# Fitting an antibody to an acidic site on a YwqK family antitoxin

How do you bind a surface crowded with carboxylates? Covering them strips away water, so a binder has to offer hydrogen bonds or positive charge in return, while also reaching the nonpolar side chains between them. That is the problem this site on a YwqK family antitoxin from Helicobacter bilis poses for an antibody Fv.

Target: MLLKSVLMGFLSFSILHADTLKECKTEADKISGCVVKEYDENGKLMAEIPYLNDLFHGDMKYYTEDKKLLALVKAENGKIISSKCFDDKVLTDKDLTEIRREDINIEQEINYLKEICLSNDSK

Starting Fv: VH: EVQLVESGGGLVQPGGSLRLSCAASGFTIRNYSIHWVRQAPGKGLEWVAVVSGYDGSTNYADSVKGRFTISADTSKNTAYLQMNSLRAEDTAVYYCSRLVQKHLSNRNYWGQGTLVTVSS VL: DIQMTQSPSSLSASVGDRVTITCRASQDIRYYLAWYQQKPGKAPKLLIYSASFLQSGVPSRFSGSRSGTDFTLTISSLQPEDFATYYCQQLYTGSKPKTFGQGTKVEIK

Nothing here is measured at the bench: the structures are computed, and every outcome is judged from a predicted interface. Numbering runs sequentially along each chain and follows no antibody scheme.

In the starting model, heavy CDR3 reaches target I49 and F56 and forms salt bridges with target E27, D54 and E109. The other heavy loops meet the target around E98 to D103, and light CDR2 lies along target C24 to E27. Each design modifies the current lead, initially this Fv.

## Light CDR3, light CDR1 and heavy CDR3

Light G94L is expected to be a stronger binder and becomes the current lead. The CDR3 glycine has no lasting contact, whereas leucine rests against target D103 and I104. Neighbouring light T93 loses its hydrogen bond and packing with target N105, so the new nonpolar contact presumably outweighs that loss.

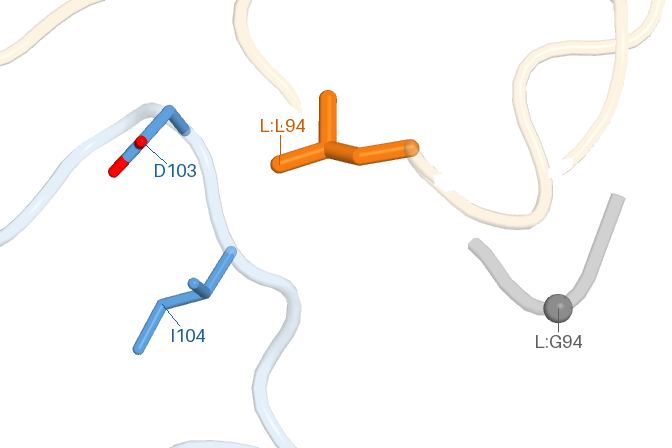
Light G94L beside target D103 and I104, with the old binder overlaid on the new pose, the old side chain gray, the new one orange and target residues blue. These views use one predicted model apiece and draw its polar contacts as dashes; the text counts only contacts that most of the models share.

With light R30H and Y92A together, predicted binding is greatly reduced, and neither is kept. Light R30 forms a salt bridge with target E107, hydrogen-bonds to the backbone of target Y39 and lies against D40 and E41. Light Y92 only grazes target N105 and E107. The variant cannot be placed reliably. Trading arginine for a shorter, mostly neutral histidine is a plausible cost, but the changes are not separated.

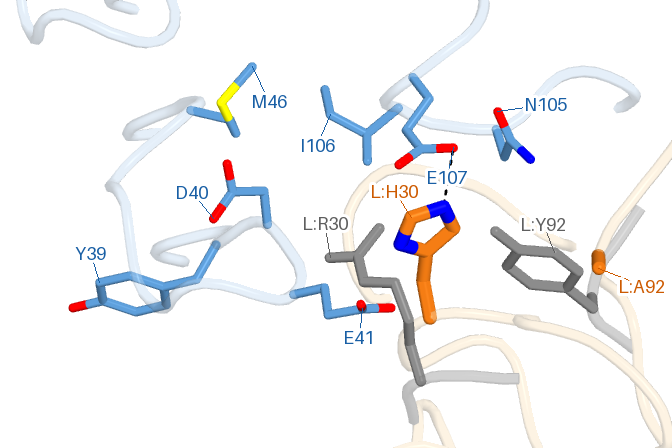
Light R30H and Y92A with target Y39, D40, E41, N105 and E107.

Heavy S105V also ranks far lower and is dropped. This CDR3 serine only brushes target E27 and K30, and the valine design has no dependable pose, so contacts do not explain the result. The loop may not accommodate a branched, nonpolar side chain here.

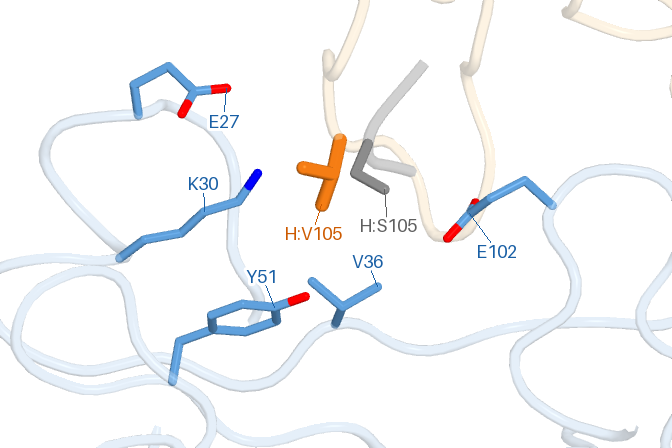
Heavy S105V with target E27, K30, V36, Y51 and E102.

Light Y32L is predicted to be deleterious, leaving the current lead in place. The CDR1 tyrosine lies against target N105. Leucine may be a poor substitute for a flat ring beside that amide, although its own placement is uncertain.

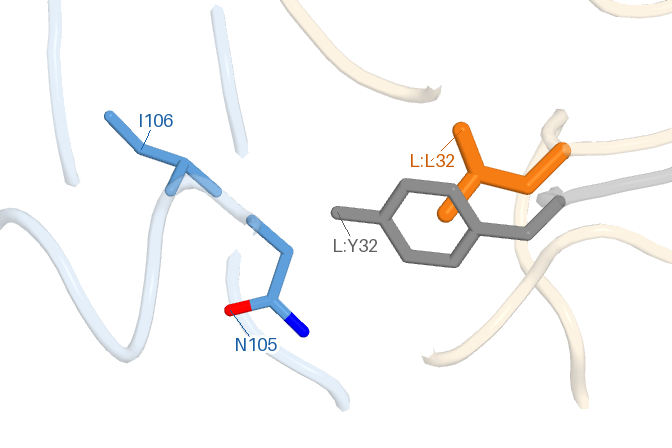
Light Y32L beside target N105 and I106.

## The tip of heavy CDR3 and the light framework

Predicted binding is improved by heavy H103Y, which joins the current lead. Histidine touches target I49 and makes a backbone hydrogen bond with target E38. Tyrosine keeps both and adds packing against target F56, hydrogen bonds to target Y62 and E109, and a backbone hydrogen bond with target K30. It seems to suit a mixed pocket, offering a ring to the nonpolar wall and a hydroxyl to the polar groups beyond.

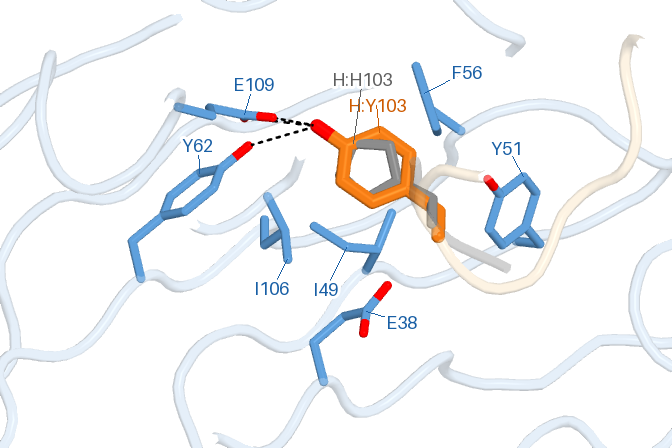
Heavy H103Y among target E38, I49, F56, Y62 and E109.

Light Y49K is predicted to be neutral and is not kept. The framework tyrosine leans on target E27, while lysine forms a salt bridge with it but also approaches the positive target K30. Light F53 and L54 gain packing, and heavy Y103 loses its backbone bond to target K30. These gains and costs may cancel.

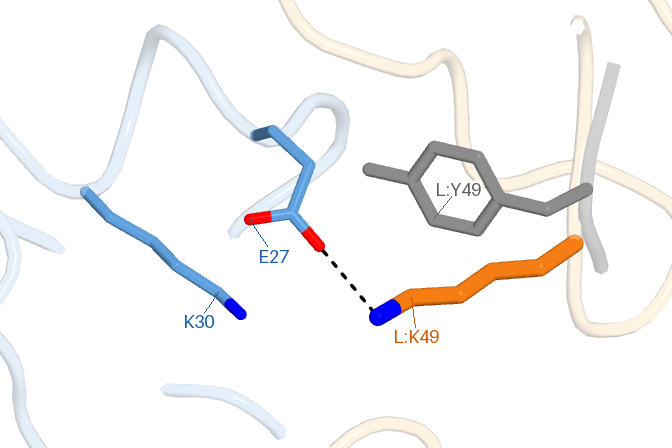
Light Y49K beside target E27 and K30.

## Polar contacts across both chains

The design with heavy N31Y and R107Y ranks lower and is set aside. Heavy N31, in CDR1, pairs its backbone with that of target E102 and D103, whereas tyrosine merely skims that region. Heavy R107 is only marginally in touch with target E102 in the current lead, and its replacement finds no stable partner. Lost backbone bonds or lost positive charge could each be responsible.

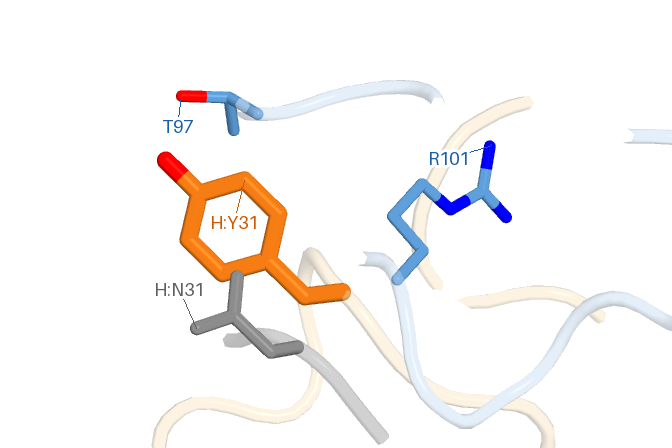
Heavy N31Y near target T97 and R101.

Combining heavy K102R with L104Y is expected to give a much weaker binder, so the current lead stands. Heavy K102 bonds to the backbone of target I99 and R101 and forms a salt bridge with target E109. Heavy L104 sits against target V36 and makes a backbone hydrogen bond with target K30. No trustworthy pose emerges for the variant. Either bulkier replacement might disturb a closely fitted loop, even though the charge is preserved.

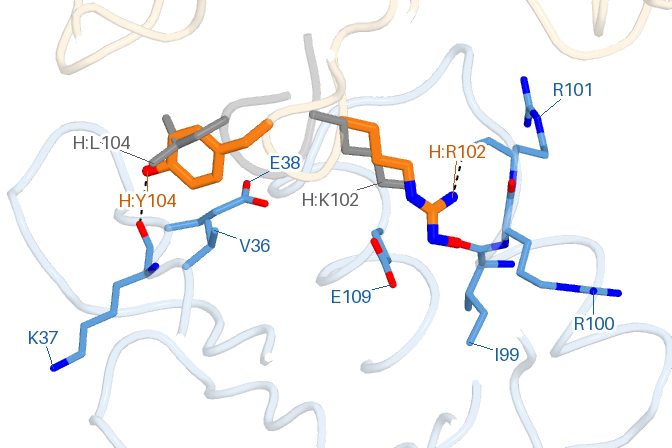
Heavy K102R and L104Y with target V36, I99, R101 and E109.

Light Y31N leaves predicted binding essentially unchanged and is not adopted. Tyrosine hydrogen-bonds to target E38, and the shorter asparagine makes no persistent contact. That bond apparently adds little, perhaps because water serves the carboxylate about as well.

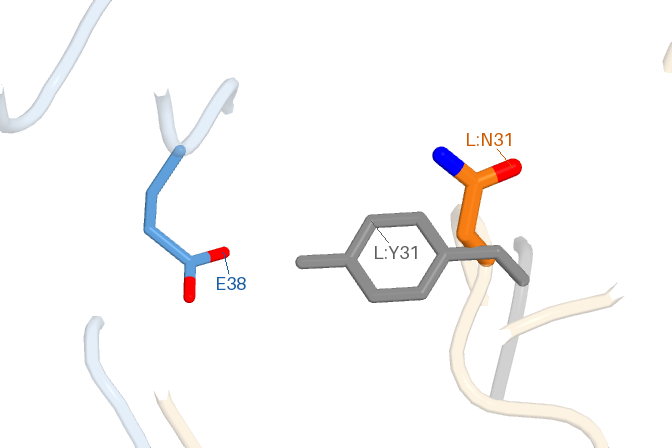
Light Y31N beside target E38.

Heavy Y103M with light Y49E is predicted to be deleterious, and both are discarded. Methionine keeps the backbone bond with target E38 and touches V36, but gives up tyrosine's contacts with target K30, I49, F56, Y62 and E109. The new glutamate puts negative charge beside target E27. Elsewhere, light R30 and L54 gain contacts, while heavy N31 loses its bond to target D103 and heavy D55 its salt bridge with target R101. Poorer pocket filling and repulsion are both reasonable suspects.

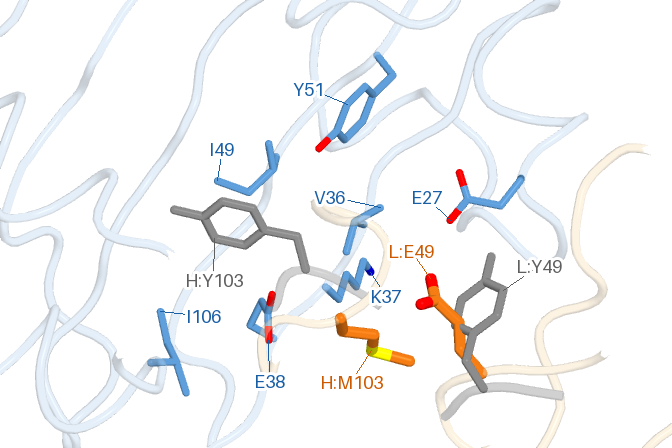
Heavy Y103M and light Y49E with target E27, V36, E38 and I49.

Light R30Y plus F53W ranks lower and is not carried forward. Tyrosine preserves packing against target E41 but cannot replace the salt bridge to target E107. In CDR2, tryptophan adds target C24 to phenylalanine's contacts with K25 and T26. The bridge from heavy D55 to target R101 also disappears, so the extra aromatic surface may not repay the lost charge pairing.

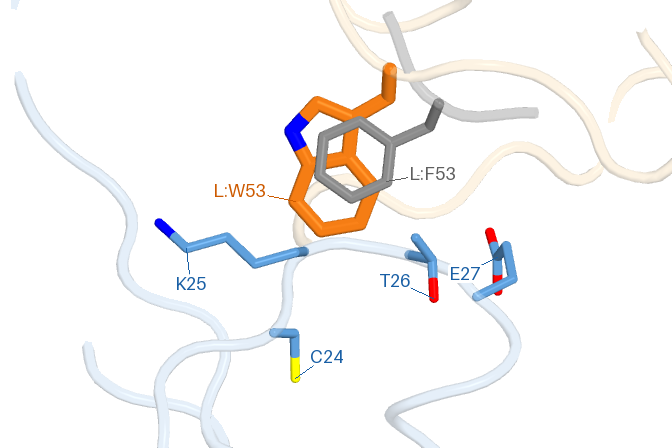
Light F53W along target C24, K25, T26 and E27.

## Around target E102 and target E27

Heavy N31R is predicted to be beneficial and enters the current lead. Arginine retains the backbone bonds to target E102 and D103, which the design with tyrosine here loses. Its only new feature is a nearby like charge, target R100, so direct contacts do not explain the gain. Longer-range attraction to the acidic surface is one possibility.

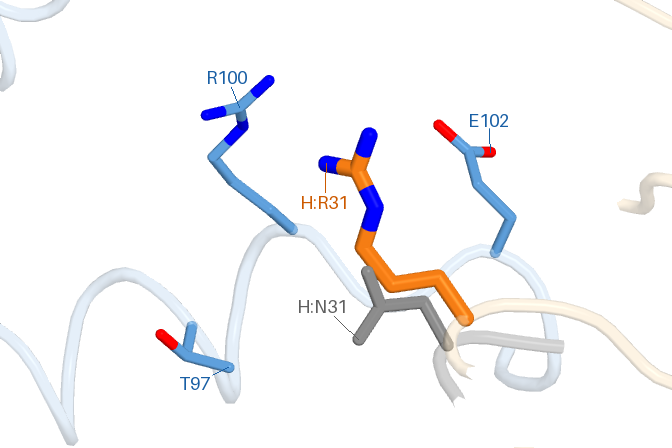
Heavy N31R near target T97, R100 and E102.

Heavy N106G together with light S95T ranks higher, and both are kept. The asparagine hardly reaches target E27, while glycine makes a backbone hydrogen bond to it, perhaps because the loop can bend more freely. Neither serine nor threonine at light 95 holds a target contact, but the gain can only be assigned to the pair.

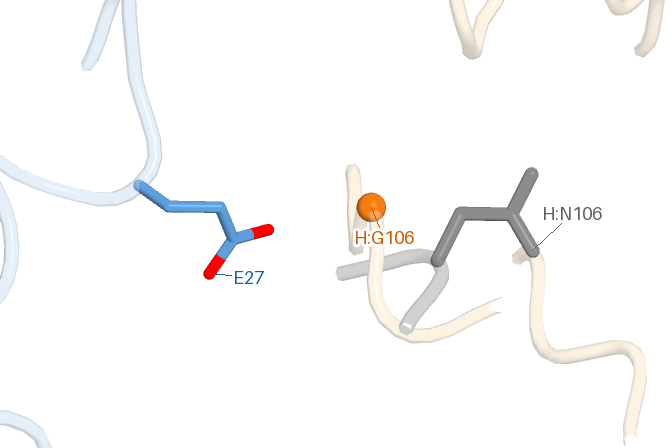
Heavy N106G beside target E27.

With heavy V100A and light L94W, predicted binding is about unchanged, and the current lead stays. Alanine loses valine's faint contact with target E102. Tryptophan only grazes target D103 and Q108, where leucine nestles against D103 and I104. A new hydrogen bond from heavy S105 to target E27 may offset the looser packing.

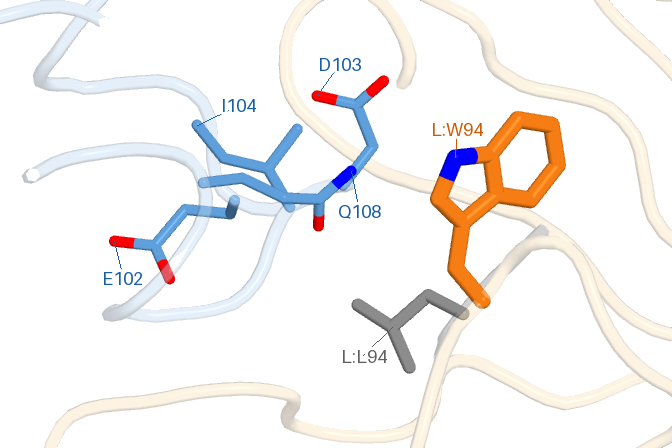
Light L94W near target E102, D103, I104 and Q108.

Heavy L104N with light Y49N is expected to be a stronger binder and becomes the current lead. Heavy N104 still touches target V36, though leucine's backbone bond with target K30 is gone. Light N49 gives up tyrosine's packing and hydrogen bonds with target E27, while light F53 gains contact with target C24, T26 and E27. A smaller neighbour may let that ring settle against the target, but neither change is tested alone.

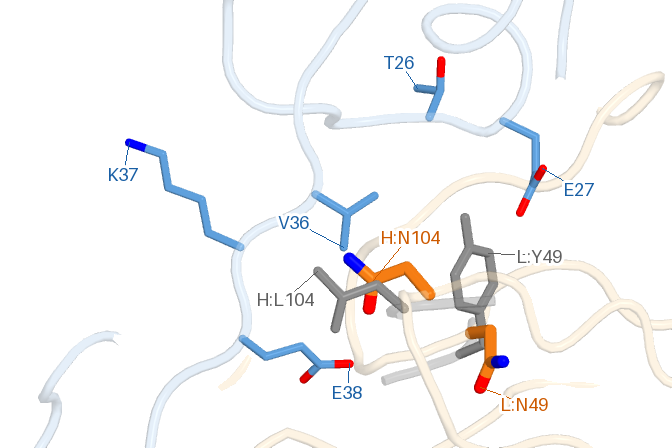
Heavy L104N and light Y49N with target T26, E27, V36, K37 and E38.

## The whole interface

That last design is the best overall and ranks far higher than the start, with a confidently predicted interface. It carries heavy N31R, H103Y, L104N and N106G, plus light Y49N, G94L and S95T.

Final Fv: VH: EVQLVESGGGLVQPGGSLRLSCAASGFTIRRYSIHWVRQAPGKGLEWVAVVSGYDGSTNYADSVKGRFTISADTSKNTAYLQMNSLRAEDTAVYYCSRLVQKYNSGRNYWGQGTLVTVSS VL: DIQMTQSPSSLSASVGDRVTITCRASQDIRYYLAWYQQKPGKAPKLLINSASFLQSGVPSRFSGSRSGTDFTLTISSLQPEDFATYYCQQLYTLTKPKTFGQGTKVEIK

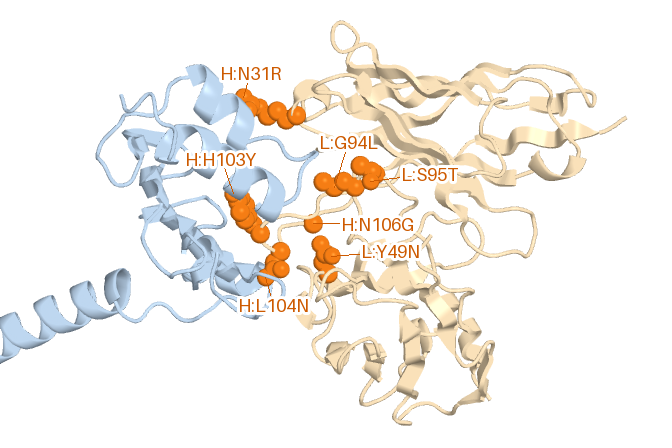
The final complex, with the target pale blue, the binder pale orange and side chains that differ from the start as orange spheres.

The predictions favor an interface centred on heavy CDR3: lysine at heavy 102 for the target backbone and E109, and tyrosine at heavy 103 for the pocket formed by target I49, F56 and Y62. Small or polar residues follow at heavy 104 to 106, and heavy R107 pairs with target E27 and D54 in the final model.

Around that centre, they favor arginine at heavy 31 with its backbone bonds intact, leucine over glycine at light 94 against target I104, and keeping light R30, Y32 and F53. Light 31 and 49 do not appear to need tyrosine. The evidence for heavy 102, 104, 106 and 107 and light 30 and 53 comes from paired changes, so those preferences are less certain.

The predictions argue against valine at heavy 105 and leucine at light 32. More tentatively, they disfavor enlarging heavy 102 and 104 together, removing arginines that face this acidic site, and placing a carboxylate beside target E27.